# A minibinder against a DUF2147 domain-containing protein

The target was a DUF2147 domain-containing protein from Alphaproteobacteria.

Target sequence: MLPFLLLLAAAAPQSVEGLWLNDDKKGLVQIAPCGAKVCGRIVKVLSRDPKAPKTDVHNPNPALRGRGFVGLPVLTGFERDGNVWKNGRAYDPESGKSYKSTLQLNPDGSLRVTGCVLFICESRRWTRAR

Starting binder: SVEAFVANFGTDDPDDQANTRDATRRVFARDPALQRAFEAGDPAGLAEAKRQVLRALLRDPRYAFLGEPPPQ

Predicted starting complex, target first:
């Protein structure tokens, strides 16, 4: 029997892959391989706001506005470079805007998610969900 | 035009262009005289329009990365 324990040990949290709770606690995002890159999709909506949209209504593409949030791609195209995942895109369905983005693990195991417009950057801190 | 103004930021990134274009439209809508000054080739108008667009990108919650949505 091939030792699956070696494969599970290789999945130790040295990577951004996994399940993440965003900083406003409105959703869970699964980050996983997408070909040679890393991508993230919403897997659960935690907000109980009855006024919150149920679909991706702010998307700039009208054909996409009917999509539900579960399965929605919100992180795409990240390329690992050492301790940083670069050249990705982050989509914010609340604003309908997309950003150049990077991901990096903080020393405490939380996720630093950074988005930029021009040279103006802002970071968010996501926590690993268990 | 708005497109000619956005070119002054020197970005070919499509998300940068989309966000900057949206901010430019809002700045010029609230200050049409500023738009006219830029279009007339006034260097002070260009400089002021750039400052106002950068201020919007920095301060306006519409452009905040994963920020709280604006109230209805």
């Amino acid at each position: 029997m091939l030792p699956f324990l070696l494969l599970l040990a290789a999945a130790a949290p040295q990577s951004v892959e996994g399940l993440w709770l965003n900083d406003d606690k409105k959703g869970l995002v699964q980050i996983a391989p997408c070909g040679a890159k890393v991508c993230g999709r919403i897997v659960k909506v935690l907000s109980r706001d009855p006024k919150a949209p149920k679909t991706d209504v702010h998307n700039p593409n009208p054909a996409l506005r009917g999509r539900g949030f579960v399965g929605l791609p919100v992180l795409t195209g990240f390329e690992r470079d050492g301790n940083v995942w670069k050249n990705g895109r982050a989509y914010d369905p609340e604003s309908g805007k997309s950003y150049k983005s990077t991901l990096q693990l903080n020393p405490d195991g939380s996720l630093r998610v950074t988005g930029c417009v021009l040279f103006i950057c802002e970071s968010r801190r996501w926590t690993r969900a268990r | 035009s708005v497109e000619a103004f956005v070119a002054n930021f020197g970005t070919d990134d499509p998300d940068d262009q989309a966000n900057t274009r949206d901010a430019t439209r809002r700045v010029f809508a609230r200050d049409p005289a500023l738009q006219r000054a830029f279009e007339a080739g006034d260097p002070a108008g260009l400089a002021e329009a750039k400052r106002q667009v950068l201020r919007a990108l920095l301060r306006d919650p519409r452009y905040a990365f994963l920020g709280e949505p604006p109230p209805q």

All structures, and every verdict on whether a swap helped binding, were computed rather than measured.

## Helix 2, helix 4 and the loops

The first candidate, Asp13Glu/Leu66Val, changed two binder loops and gave a large predicted loss. Asp13 had formed a salt bridge with target Arg89 and touched Lys100, while Leu66 had rested on target Asp92, Arg124 and Trp126. A longer acid or a shorter hydrophobe might have spoiled either fit, but no reliable pose emerged to tell which.

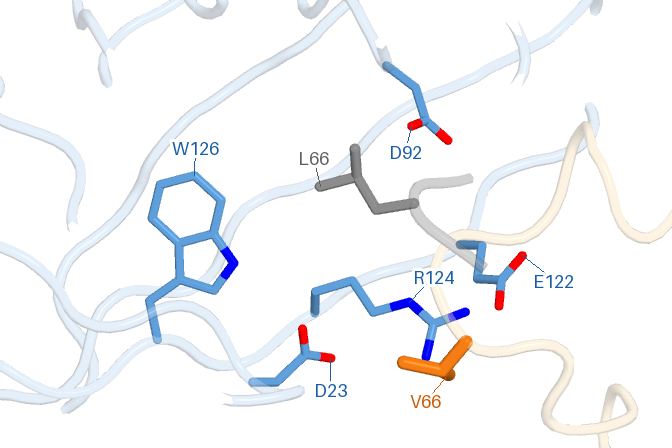
Leu66Val overlaid on the earlier pose, with the old side chain gray, the new one orange, and target residues including Asp92, Arg124 and Trp126 blue. Only one of the repeated predictions is pictured each time, with dashes for its possible hydrogen bonds; the description keeps to bonds found in a majority of the models.

With Asp15Gln/Pro69Gln, the modelled interface deteriorated sharply. Asp15, on helix 2, had paired with target Arg89, and Pro69, in the C-terminal loop, had touched target Glu94. Glutamine cannot replace an acid's charge, but the binder could not be placed confidently and neither swap could be singled out.

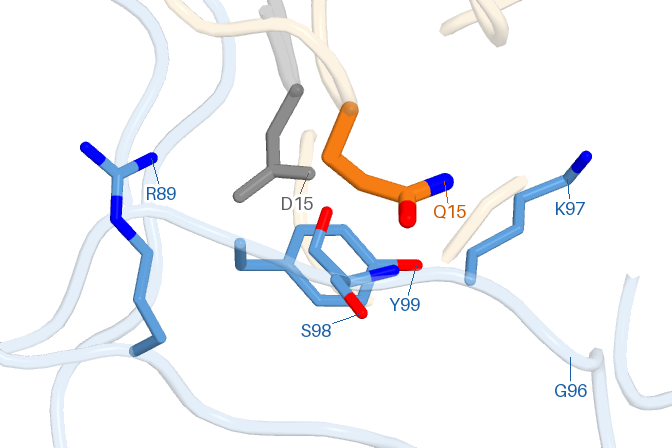
Asp15Gln overlaid on the earlier pose, near target Arg89 and Ser98.

Leu58Arg, on helix 4, brought a predicted gain and became the best design so far. Arginine kept leucine's contact with target Ile120. The binder shifted, giving up some loop contacts as its Leu57 reached Ile120 and its Asp60 paired with target Lys97, so the benefit may have been indirect.

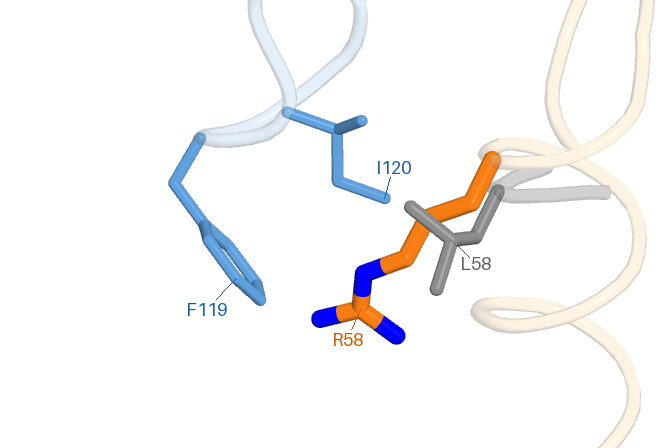
Leu58Arg beside target Phe119 and Ile120.

Thr20Leu/Glu68Arg, in helix 2 and the C-terminal loop, left the prediction about level and was dropped. Leu20 settled against target Leu118, and the Arg68 backbone hydrogen-bonded to target Arg124. The accompanying shift broke binder Asp60's salt bridge, perhaps cancelling those additions.

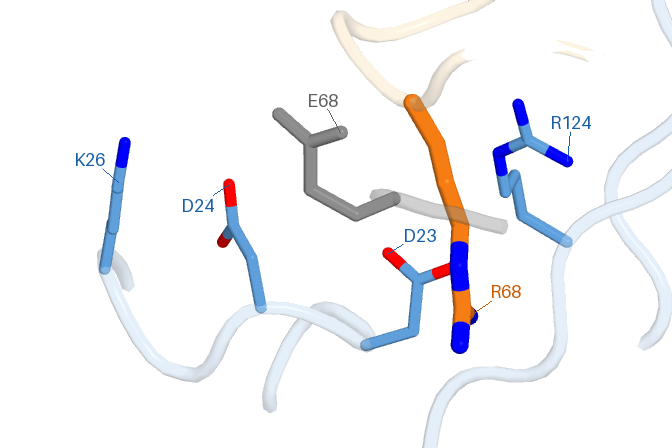
Glu68Arg near target Lys26 and Arg124.

Ala64Ser, in the same loop, made no appreciable predicted difference and was not kept. Alanine had touched target Glu94 and made a backbone hydrogen bond to Asp92. Serine only grazed them, suggesting that those contacts counted for little.

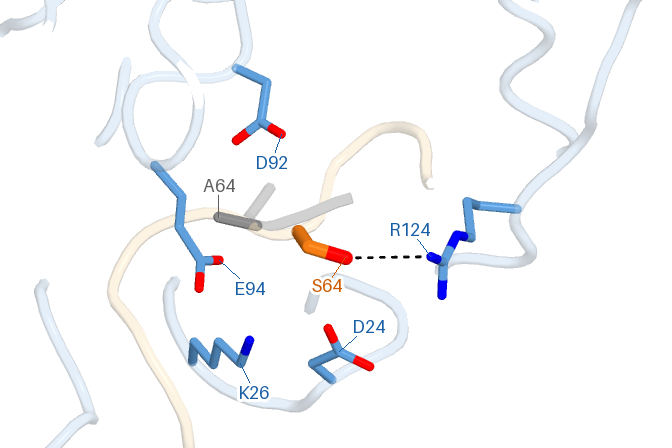
Ala64Ser near target Asp92 and Glu94.

Next door, Phe65Asp produced a large predicted loss. The ring had lain against target Asn22, Val74 and Pro93, and the variant had no trustworthy pose. This version of the binder probably relied on that nonpolar contact, which a small charged group could not supply.

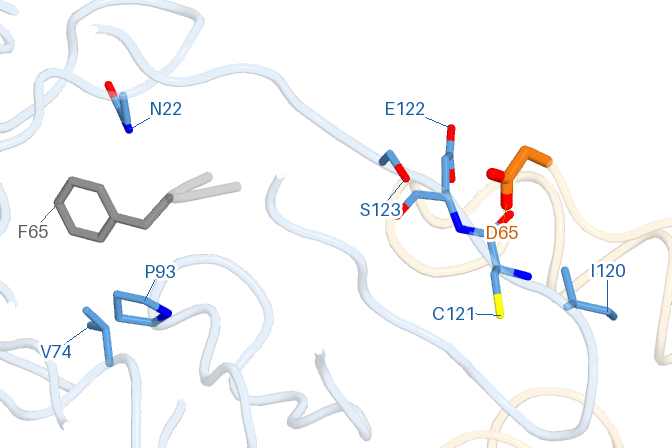
Phe65Asp overlaid on the earlier pose, near target Asn22, Val74 and Pro93.

The modelled interface held steady with Pro69Val, which was set aside. Neither residue at this loop position had a lasting target contact, and new contacts from binder Arg62 and Phe65 brought no evident benefit.

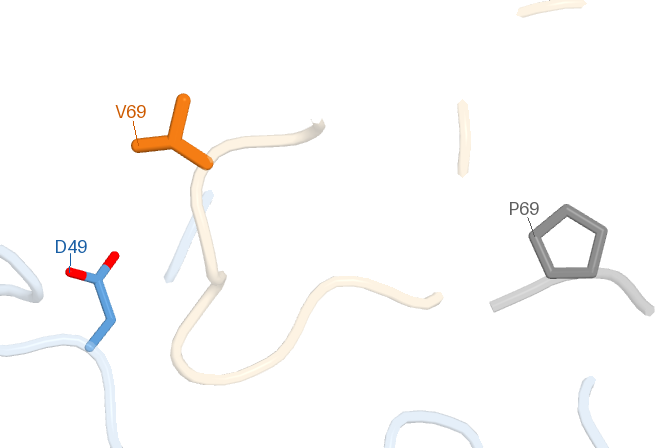
Pro69Val near target Asp49, with the old binder overlaid on the new pose.

Arg26Ile, on helix 2, led to a predicted loss. It removed a positive charge close to target Lys97, which should have helped, but isoleucine found no partner. The binder moved, losing the salt bridge from its Asp60 to Lys97 and loop contacts with target Asp92 and Arg124. That rearrangement may have outweighed the relief.

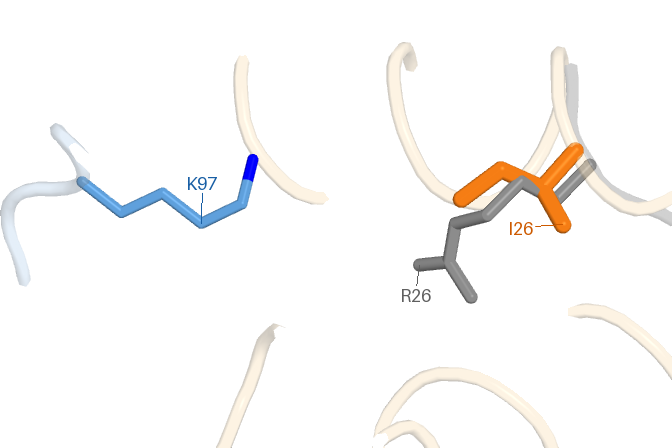
Arg26Ile beside target Lys97.

## The end of helix 4 and the adjoining loop

Arg62Lys improved the modelled interface and was carried forward. Arginine had touched target Tyr99 and formed a salt bridge with Glu122. Lysine kept Tyr99, lay against Ile120 and Glu122, and bonded to Glu122 through its backbone. The slimmer side chain may have fitted these strands better, though contacts were lost elsewhere and the cause was uncertain.

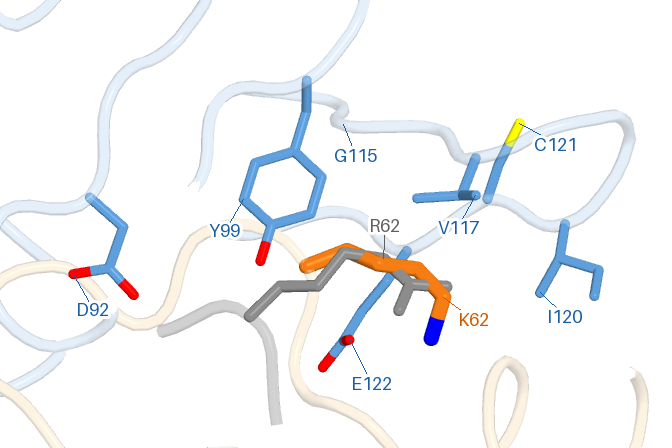
Arg62Lys among target Tyr99, Ile120 and Glu122.

Pro61Leu/Tyr63His, on either side of it, yielded a predicted gain and joined the best design so far. Pro61 had offered a backbone hydrogen bond to target Tyr99, whereas leucine nestled among Tyr99, Gly115, Cys116, Val117, Ile120, Cys121 and Glu122. His63 lost tyrosine's backbone bond to target Arg124 and only skimmed the surface. Leucine covering a largely nonpolar patch was the likelier explanation, but the swaps came together and the pose shifted.

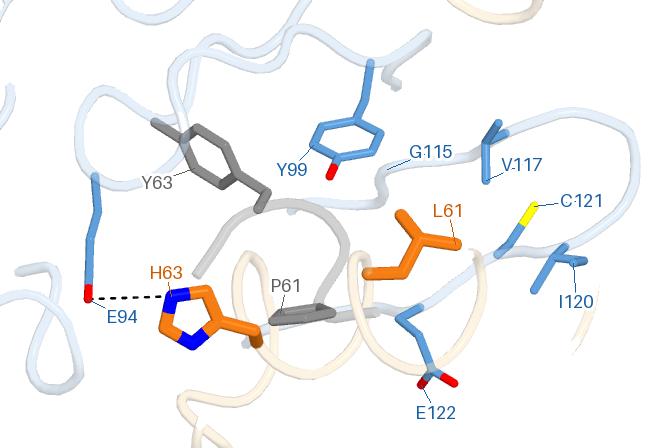
Pro61Leu/Tyr63His near target Glu94, Tyr99, Ile120 and Glu122.

In the loop, Leu66Phe was predicted to be neutral and was not retained. Leucine by then hardly reached the target. Phenylalanine met target Trp126 and made a backbone hydrogen bond to Arg124, so the contacts alone did not explain the flat result.

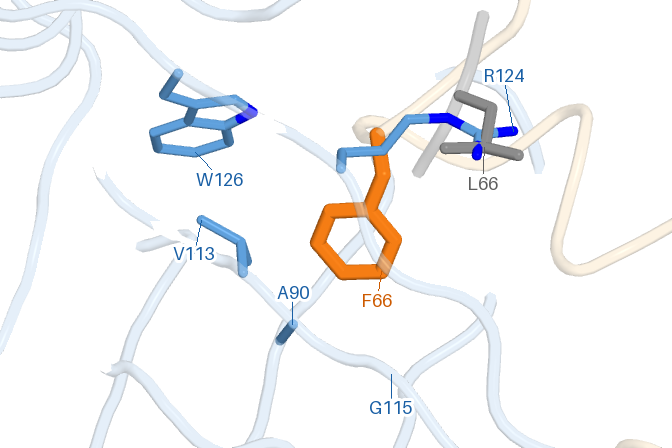
Leu66Phe near target Arg124 and Trp126, with the old binder overlaid on the new pose.

## The helices around target Val117 to Ile120

Leu54Val, on helix 4, left predicted binding much the same, and leucine stayed. Valine still reached target Ile120, as binder Leu57 now did too, so a smaller hydrophobe apparently sufficed.

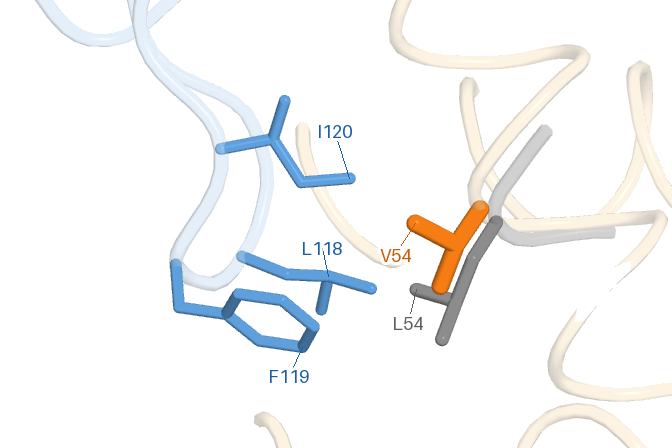
Leu54Val beside target Leu118, Phe119 and Ile120.

On helix 2, Asp16Val/Asp22Glu made the modelled interface deteriorate. Val16 preserved the contacts with target Val117 and Leu118, but lost aspartate's salt bridge to Lys100 and hydrogen bond to the Leu118 backbone. Glu22 still paired with target Lys97, though with less packing. The polar bonds at position 16 seemed the greater cost, although that swap was never tested alone.

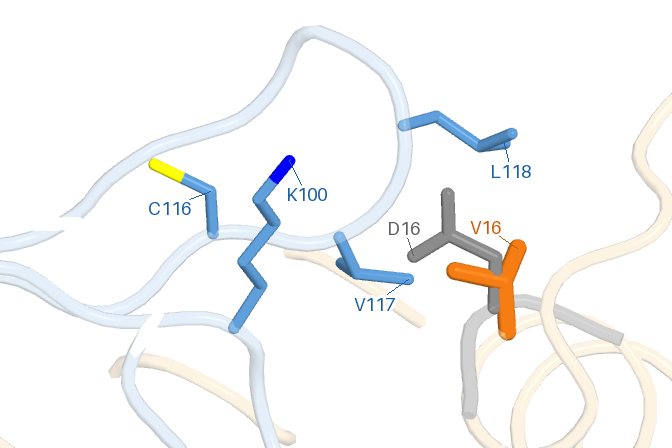
Asp16Val beside target Lys100, Val117 and Leu118.

Leu57Met/Arg58His, on helix 4, gave neither a predicted gain nor a loss and was dropped. Methionine kept target Val117 and added Leu118. Histidine stayed on target Ile120 and replaced the salt bridge that arginine had acquired to Glu122 with a hydrogen bond. Both seemed adequate substitutes.

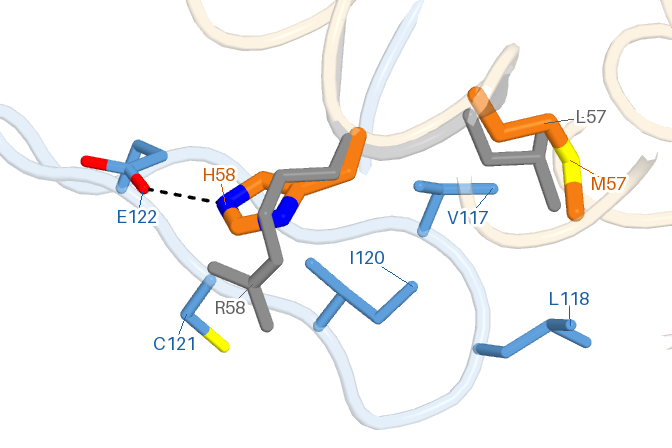
Leu57Met/Arg58His near target Val117, Leu118, Ile120 and Glu122.

## The C-terminal loop and target Asp92 and Arg124

Ala64Leu scarcely changed the prediction, so alanine remained. Leucine held on to target Tyr99 but not Asp92, and binder Asn19 and Asp22 lost their packing against target Lys97. Extra bulk appeared to buy nothing.

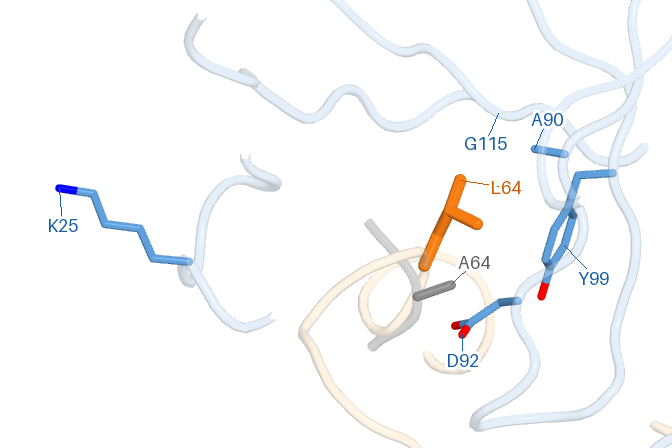
Ala64Leu near target Asp92 and Tyr99.

Phe5Leu/Phe65Asp, in helix 1 and the loop, produced a predicted gain and was adopted. Position 5 had no lasting target contact before or after. Phe65 had by now moved onto target Ala90, Tyr99 and Gly115. Asp65 instead formed a salt bridge with target Lys26 and a backbone hydrogen bond to Asp92, despite the nearby negative charges of Asp92 and Glu94. Binder Leu66 reached Ala90, and the backbones of binder Leu61 and Ala64 bonded to target Arg124.

Phe65Asp had been very costly earlier. Perhaps Leu61 now anchored the region well enough to let the loop rearrange, though a contribution from Phe5Leu could not be excluded.

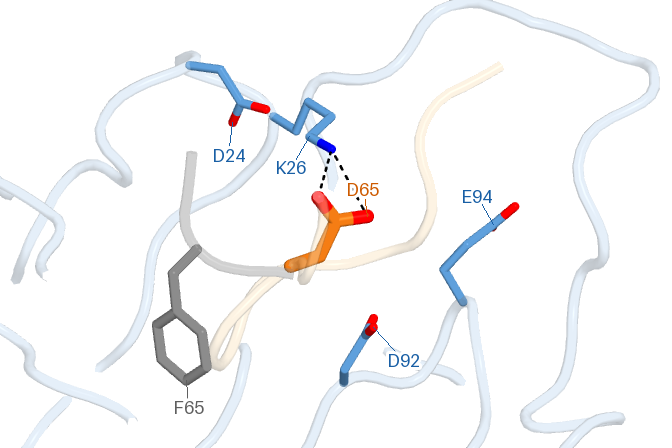
Phe65Asp near target Lys26, Asp92 and Glu94, with the old binder overlaid on the new pose.

With Asp65Asn, the modelled interface was about as good, and aspartate stayed. Asparagine hydrogen-bonded to target Lys26, Asp92 and Glu94. Giving up a salt bridge while escaping repulsion was plausibly an even trade.

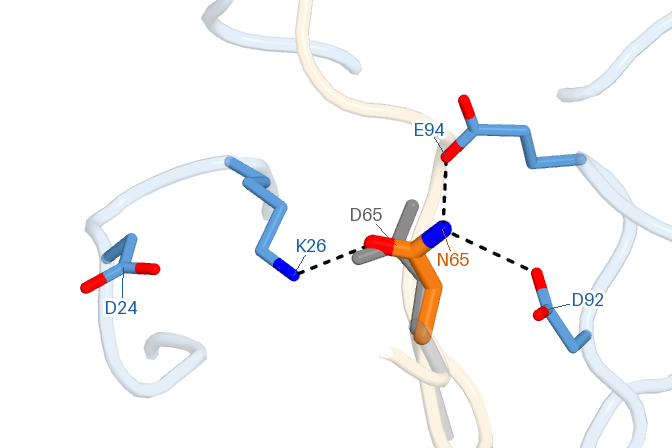
Asp65Asn among target Lys26, Asp92 and Glu94.

Lys62Gly, at the end of helix 4, had little predicted effect and was not taken up. The packing and salt bridge with target Glu122 vanished, but the backbone bond to Arg124 survived. In this pose the side chain seemed dispensable.

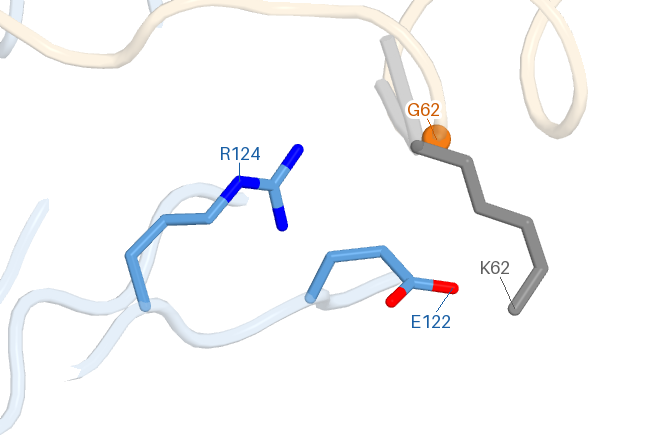
Lys62Gly beside target Glu122 and Arg124.

Lys62Arg/Asp65Phe restored two starting residues, came out level in the prediction and was not kept. Arg62 maintained the salt bridge to target Glu122, while Phe65 abandoned target Lys26 for the patch around Ala90, Tyr99 and Val113. The pose shifted and backbone bonds to target Arg124 were lost, suggesting that the loop had two comparable arrangements, one more polar and one built around the ring.

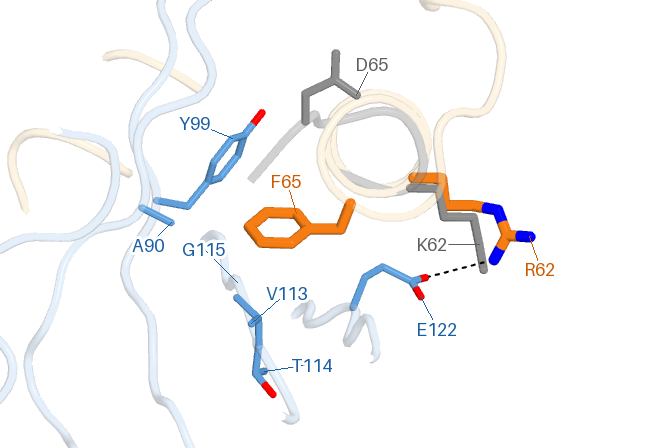
Lys62Arg/Asp65Phe near target Ala90, Tyr99 and Glu122, with the old binder overlaid on the new pose.

## The whole interface

The best design overall carried Phe5Leu/Leu58Arg/Pro61Leu/Arg62Lys/Tyr63His/Phe65Asp. It showed a large predicted gain over the start, with a confidently modelled interface.

Final binder: SVEALVANFGTDDPDDQANTRDATRRVFARDPALQRAFEAGDPAGLAEAKRQVLRALRRDLKHADLGEPPPQ

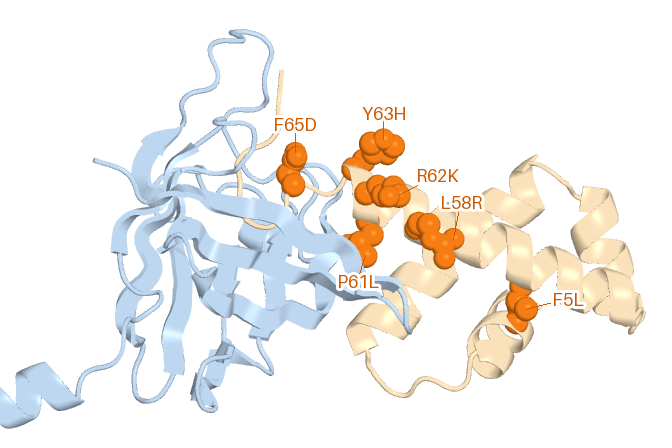
The final complex, with the target pale blue, the binder pale orange and the changed side chains as orange spheres.

The predictions favored acids at binder positions 13, 15, 16 and 22, facing target Arg89, Lys100 and Lys97. They also favored nonpolar cover for target Val117 through Ile120, supplied by binder Phe9, Leu54 and Leu57, with Arg58 against Ile120 and Leu61 spanning the strands from target Tyr99 to Glu122. Lysine helped at position 62 when introduced, though later even glycine served.

In the loop, the models favored a hydrophobe on target Ala90 and Tyr99. This could be binder Phe65, or Leu66 when aspartate or asparagine at 65 faced target Lys26. Extra bulk at 64 or 66 added nothing.

The changes to avoid were isoleucine at binder position 26, removing the ring at 65 without other support nearby, and probably disturbing the aspartates at 13, 15 and 16, although those were only altered in paired swaps.